# Shaping a minibinder against a sugar phosphate isomerase/epimerase

A tyrosine, sitting in a loop just ahead of a β-strand, is the landmark of this site. It belongs to our target, a sugar phosphate isomerase/epimerase family protein from Bacteroidota.

Target sequence: MRVFPNDLPKDQDRNQTIEAIIKGLLELGDAAKGSKVSVLMESHGEVVSMEMLEKIMKAAEHPNVGLVWDIFNMWSVTKESPKEVYGKLHKYIRHTHIKDAKLVNGKEEYVFLGQGETPLAEAFTALQKGGYKGYYSFEWEKLWHPELAEPELALPDYPKAIMKYW

Starting binder: MRDDLKIAIRVISEEYGILEVFIDDDGVTVVTGPVPEDPDAPVYTQNPDGHVILDPFDPDESPEIRARVREFAAELLQ

Computed backbone of the complex, before any changes:
Amino acid sequence: MRVFPNDLPKDQDRNQTIEAIIKGLLELGDAAKGSKVSVLMESHGEVVSMEMLEKIMKAAEHPNVGLVWDIFNMWSVTKESPKEVYGKLHKYIRHTHIKDAKLVNGKEEYVFLGQGETPLAEAFTALQKGGYKGYYSFEWEKLWHPELAEPELALPDYPKAIMKYW
Amino acid sequence: MRDDLKIAIRVISEEYGILEVFIDDDGVTVVTGPVPEDPDAPVYTQNPDGHVILDPFDPDESPEIRARVREFAAELLQ
């Protein structure tokens, strides 16, 4: 069931959707119990705030359940500061998805890491100081955005670019 | 700090499909796969450290789809 961000009758549908998400996370976590496998929800979509994600993650607390922090997607929608997001969600974050973009007329122009407007320095500092040990996974989706540079250029750039933050 | 840095690059393109490159203190791991026909379909990623990123969170997903995702996760536990 999709979340519909439209008018008043949909508040009850949203709560039912959230409850279904929590139940699904716990069921998959139970299937993975006793293993190294973790089921991770990703922080992306049109209606994702740190308060809503914290509510979901608290209700779905399970050793095999966690969160992927999609830093750009979340920031581009909510404008919440990465420091505050990490402070609220840090114990659930087990993976990160990294993008960088310029916002031109409300539209994303994806760029190589460090060339956009994403508050990456703040986010990476929070992760480093918090002892985060997971991956920093850069996403380059040329198929959906044909104007992007070829993967042969993006692949070697990212390891060099991210080192600037260390 | 460089020794603690785990990075990955996930490329989705017509030429390579899904290409993921993981770089960590164990070395370089390359994973490839076909592009899903539906860009909104649930996708999983298996990290070298054992985390599986499942997006079970289209609430409109049928119980059958959820069962298949669970079955897949169980295969990874073997």
């Amino acid at each position: 069931m999709r979340v519909f961000p439209n008018d008043l009758p949909k508040d009850q549908d949203r709560n039912q959707t959230i409850e279904a998400i929590i139940k699904g996370l716990l069921e998959l976590g139970d299937a993975a119990k006793g293993s190294k496998v973790s089921v991770l929800m990703e922080s992306h979509g049109e209606v994702v705030s740190m308060e809503m994600l914290e509510k979901i993650m608290k209700a779905a607390e399970h050793p095999n359940v966690g969160l992927v922090w999609d830093i750009f997607n979340m920031w581009s929608v909510t404008k919440e500061s990465p420091k505050e997001v990490y402070g609220k969600l840090h114990k659930y974050i087990r993976h990160t998805h990294i993008k960088d973009a310029k916002l031109v007329n409300g539209k994303e122009e994806y760029v190589f890491l460090g060339q956009g407007e994403t508050p990456l320095a703040e986010a990476f500092t929070a992760l480093q100081k918090g002892g985060y040990k997971g991956y920093y996974s850069f996403e380059w989706e040329k198929l959906w955005h044909p104007e992007l540079a070829e993967p042969e250029l993006a692949l070697p750039d990212y390891p060099k670019a991210i080192m600037k933050y260390w | 700090m460089r020794d603690d840095l785990k990075i990955a690059i996930r490329v989705i393109s017509e030429e390579y499909g899904i290409l993921e490159v993981f770089i960590d203190d164990d070395g370089v791991t390359v994973v490839t796969g076909p592009v899903p026909e539906d860009p909104d379909a649930p996708v999983y990623t298996q990290n070298p450290d054992g985390h599986v990123i499942l997006d079970p969170f289209d609430p409109d997903e049928s119980p059958e789809i959820r069962a298949r995702v669970r079955e897949f996760a169980a295969e990874l536990l073997q």

Every structure and outcome here is a computer prediction, not a measurement. Each design is built on and compared with the baseline, the best binder so far.

## 1. L5I/E14Q

Binder Leu5 rests against target Tyr136 and Trp166, while Glu14, in another binder loop, grazes target Leu143. What do two conservative swaps accomplish?

They are predicted to be tolerated, and the baseline stays. Ile5 adds target Met163 and Gln14 settles onto Leu143, apparently to little effect.

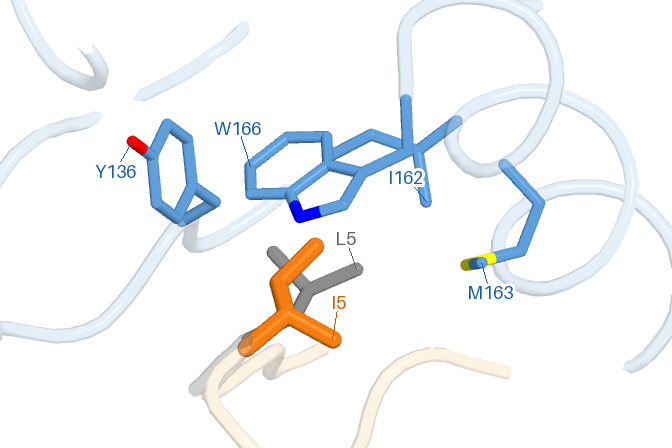
L5I near target Tyr136, Met163 and Trp166, with the old side chain gray, the new orange and target residues blue. Throughout, dashed lines are the polar contacts of just the one model drawn; the text goes by what most predictions agree on, which may be fewer bonds.

## 2. L77Y

On the binder's helix, Leu77 touches target Ala32, Ser35 and Val37. How does tyrosine fare here?

The modelled interaction is about the same, so leucine remains. Tyr77 hydrogen-bonds to the backbone of target Gly34 but leaves Ala32 and Val37, perhaps an even trade.

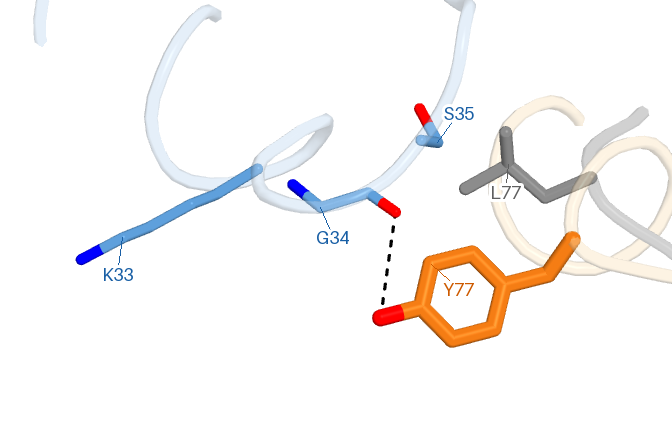
L77Y near target Gly34 and Ser35, with the old binder overlaid on the new pose.

## 3. E14N/P59F

In the binder's loops, Glu14 brushes target Leu143, and Pro59 meets target Thr17 and Ile21. What if one shrinks and the other grows?

The calculation is indifferent, and neither swap is kept. Asn14 stays peripheral, while Phe59 covers target Ile21, Gly24, Leu25 and Leu28. Binder Pro39 loses target Trp144, possibly offsetting that gain.

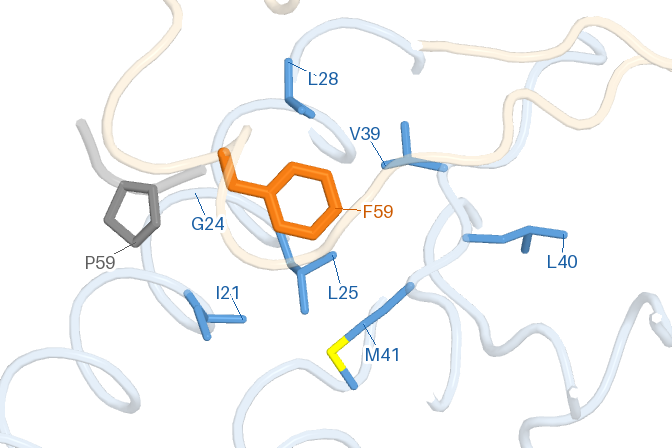
P59F near target Ile21, Leu25 and Leu28, with the old binder overlaid.

## 4. V11F/F57V

Val11, on the binder's first strand, contacts target Pro151 and Leu155; binder loop residue Phe57 contacts target Ile21 and Leu25. Can they trade side chains?

The exchange is disfavored by the calculation and dropped. Phe11 adds target Trp140, but Val57 loses Leu25. Crowding at 11 or lost hydrophobic contact at 57 could be responsible.

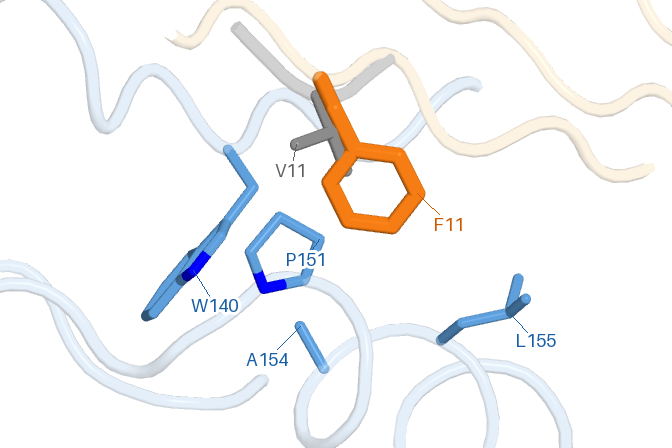
V11F beside target Trp140, Pro151 and Leu155.

## 5. R10K/R66Q

Binder Arg10 pairs its backbone with target Phe138 and Trp140, and Arg66, on the binder's helix, skims target Leu28. Do these arginines matter?

Replacing both is computed to be neutral, leaving the baseline in place. Gln66 has no steady partner, while Lys10 keeps the backbone bonds, which presumably do not require arginine.

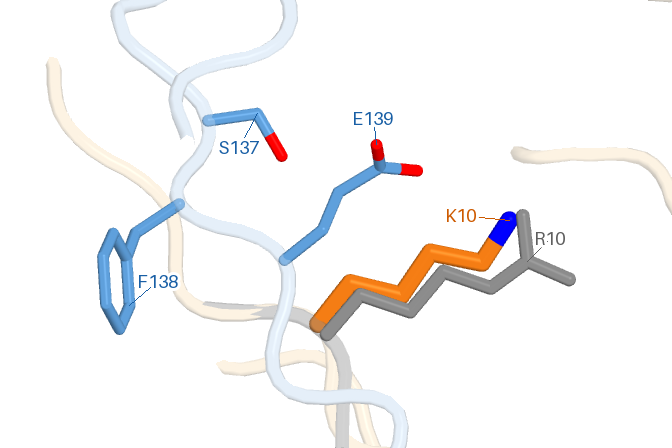
R10K alongside target Ser137, Phe138 and Glu139.

## 6. I53T/P56I

Ile53, on the binder's fifth strand, lies against target Leu40, Val68 and His95; binder loop residue Pro56 has no lasting contact. What comes of relocating the isoleucine?

Predicted binding hardly moves, and the baseline holds. Thr53 retains only Leu40, while Ile56 touches target Val39 and bonds to the Leu40 backbone, plausibly compensating.

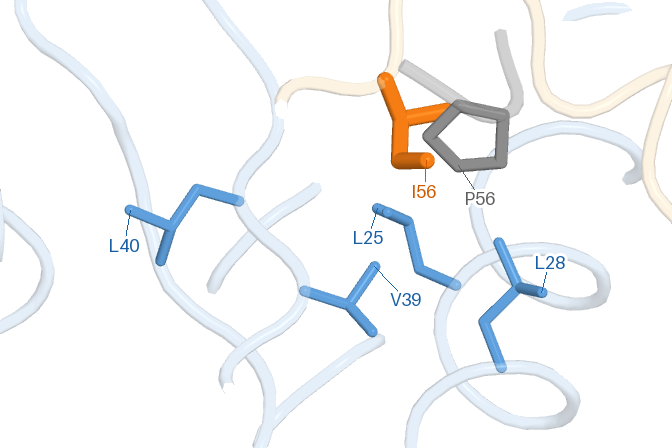
P56I near target Leu25, Leu28, Val39 and Leu40.

## 7. I9P/L54N

On the binder's strands, Ile9 meets target Leu155, Tyr158 and Pro159, and Leu54 meets target Val39. How do proline and asparagine compare?

The modelled interaction gets weaker, and the pair is discarded. The pose shifts, Pro9 keeps only Tyr158, and Asn54 disengages. Lost hydrophobic packing is a likely cause, and proline generally suits strands poorly, but neither swap is isolated.

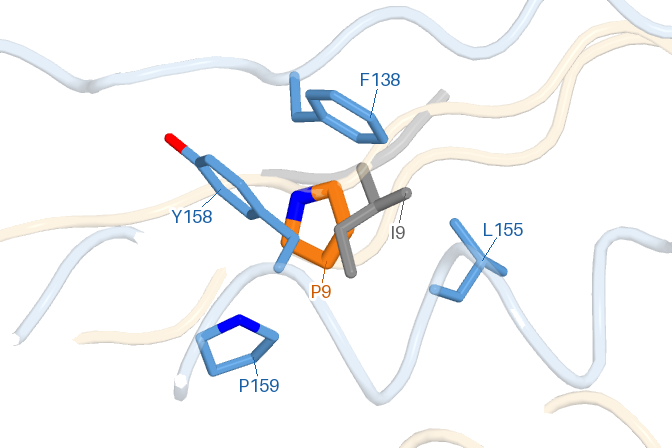
I9P among target Phe138, Leu155, Tyr158 and Pro159.

## 8. P59I/R66K

Return to binder Pro59, against target Thr17 and Ile21, and binder Arg66, just reaching target Leu28. What do isoleucine and lysine bring?

The pair is predicted to be tolerated but is not adopted. Ile59 contacts target Ile21, Gly24, Leu25 and Met41, and Lys66 forms a salt bridge with target Glu27. Losses elsewhere, including binder Phe57 leaving Ile21, may cancel these gains.

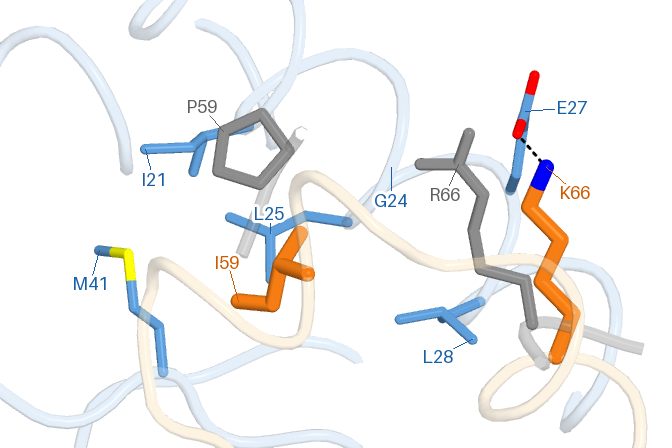
P59I/R66K near target Ile21, Leu25 and Glu27, with the old binder overlaid.

## 9. R10H/L19N

Binder Arg10 makes backbone bonds to target Phe138 and Trp140, while Leu19, on the binder's second strand, only grazes target Leu155. What would you expect here?

The swaps are predicted to be severely damaging and are rejected. His10 keeps those bonds and touches target Glu139, while Asn19 has no steady partner, so the contacts do not explain the drop. Perhaps Leu19 supports the binder's own fold.

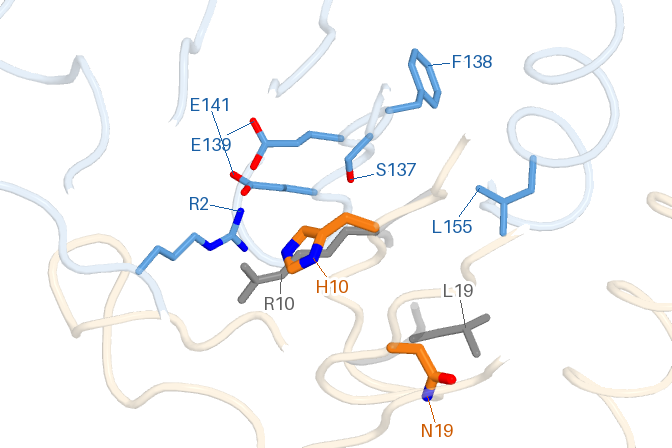
R10H/L19N with target Phe138, Glu139 and Leu155.

## 10. F57I/D58Q

Binder Phe57 leans on target Ile21 and Leu25, while its loop neighbor Asp58 makes no stable contact. What happens without the ring and the charge?

Computed binding is essentially unchanged, as is the baseline. Ile57 merely brushes target Met1, Arg2 and Leu28, and Gln58 stays free. The ring seems dispensable here, casting some suspicion on V11F in design 4.

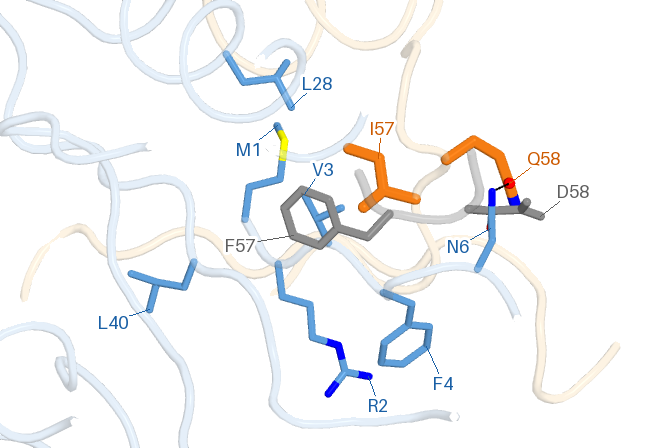
F57I/D58Q near target Met1, Arg2 and Leu28.

## 11. T32R/D58N

Neither Thr32, on the binder's third strand, nor binder Asp58 steadily touches the target. Does making them more positive register?

The calculation has no preference, so the baseline stands. Neither new residue engages the target, which probably explains it.

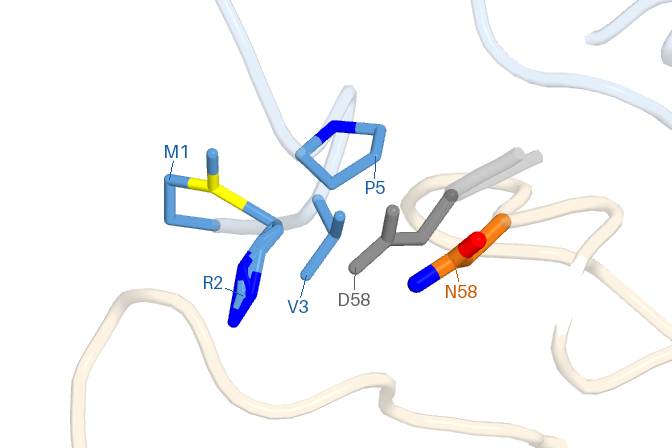
D58N near target Met1, Arg2, Val3 and Pro5.

## 12. S13A/P63E

Ser13, on the binder's first strand, lightly touches target Lys142, Leu143 and Pro151; Pro63, in the binder's helix, has no steady contact. What do alanine and glutamate do?

Together they are computed to be favorable and become the baseline. Ala13 rests on Lys142, Glu63 stays free, and binder Glu20 gains a hydrogen bond to target Ser137. A snugger strand or a more regular helix might explain it.

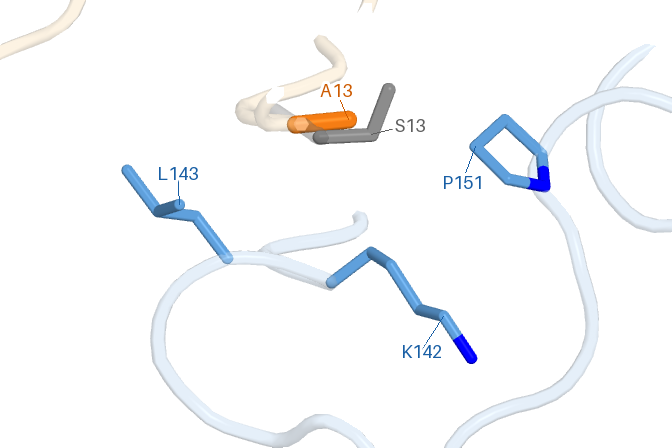
S13A beside target Lys142, Leu143 and Pro151.

## 13. N47T

Asn47, on the binder's fourth strand, hydrogen-bonds to target His95 and touches the landmark, target Tyr135. Can threonine stand in?

This swap is predicted to boost binding and is carried forward. Yet Thr47 only skims His95, so the contacts offer no explanation. Threonine's preference for strands may help.

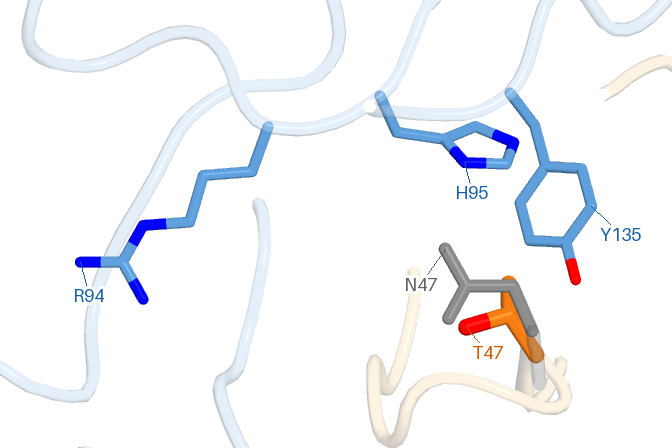
N47T near target Arg94, His95 and Tyr135.

## 14. H51M/P59R

His51, on the binder's fifth strand, contacts target Leu40 and Arg94, and binder Pro59 now meets target Ala20 and Ile21. How do longer, flexible side chains fare?

The modelled interaction gets much weaker, and both swaps are abandoned. The pose shifts, with Met51 just grazing target Lys36 and Ser38, and Arg59 scarcely reaching Ile21. Since designs with phenylalanine or isoleucine at 59 are tolerated, charge may suit this hydrophobic patch poorly, though losing His51 could also matter.

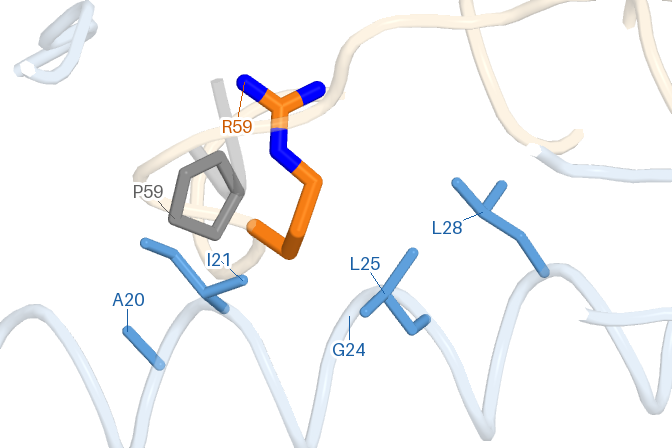
P59R near target Ala20, Ile21 and Leu25.

## 15. R2P/S62L

Binder loop residue Arg2 now lies on target Trp166, and Ser62, on the binder's helix, brushes target Gly24 and Leu28. What if both turn nonpolar?

The pair is predicted to be advantageous and joins the baseline. Pro2 contacts target Met163 and Trp166, while Leu62 settles against Gly24 and Leu28. Either could help by burying hydrophobic surface.

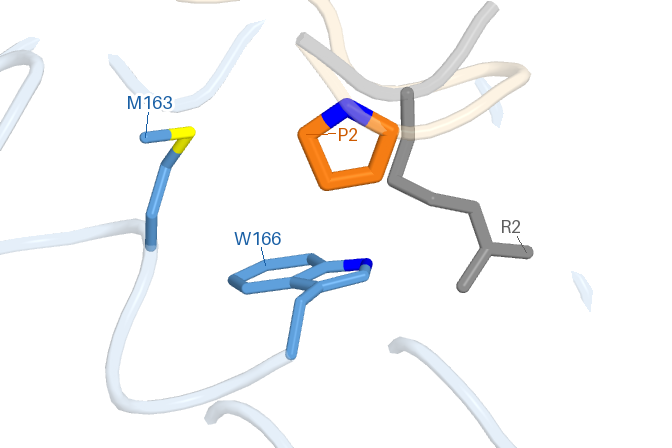
R2P beside target Met163 and Trp166.

## What does this target want?

Design 15 is the best overall, carrying R2P/S13A/N47T/S62L/P63E. The calculation strongly favors it over the start and is confident in its interface.

Final binder: MPDDLKIAIRVIAEEYGILEVFIDDDGVTVVTGPVPEDPDAPVYTQTPDGHVILDPFDPDELEEIRARVREFAAELLQ

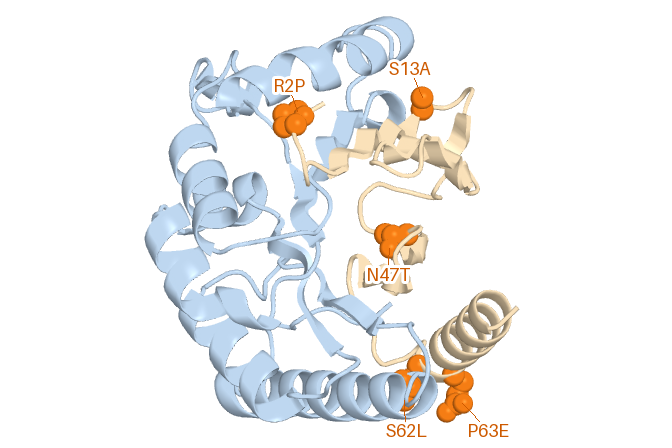
The final complex, with the target pale blue, the binder pale orange and side chains differing from the start as orange spheres.

The predictions favor two stretches of backbone pairing: binder residues 6–12 along target Tyr136 to Leu143, and binder residues 50–54 along target Ser38 to Glu42. Aliphatic side chains accompany both. Binder Ile7, Ile9 and Val11 cover the target helix around Leu155 and Tyr158, and binder Leu54 meets target Val39. Binder Phe22 and Asp24 offer target Tyr135 a ring and a hydrogen bond.

Around that core, the predictions favor threonine at binder position 47, alanine at 13 together with glutamate at 63, and proline at 2 together with leucine at 62. Position 59 accepts varied nonpolar residues.

The swaps to avoid are known only in pairs: bulk at 11 with valine at 57, proline at 9 with a polar 54, and especially histidine at 10 with a polar 19, or methionine at 51 with arginine at 59. Extra contacts alone do not assure stronger predicted binding.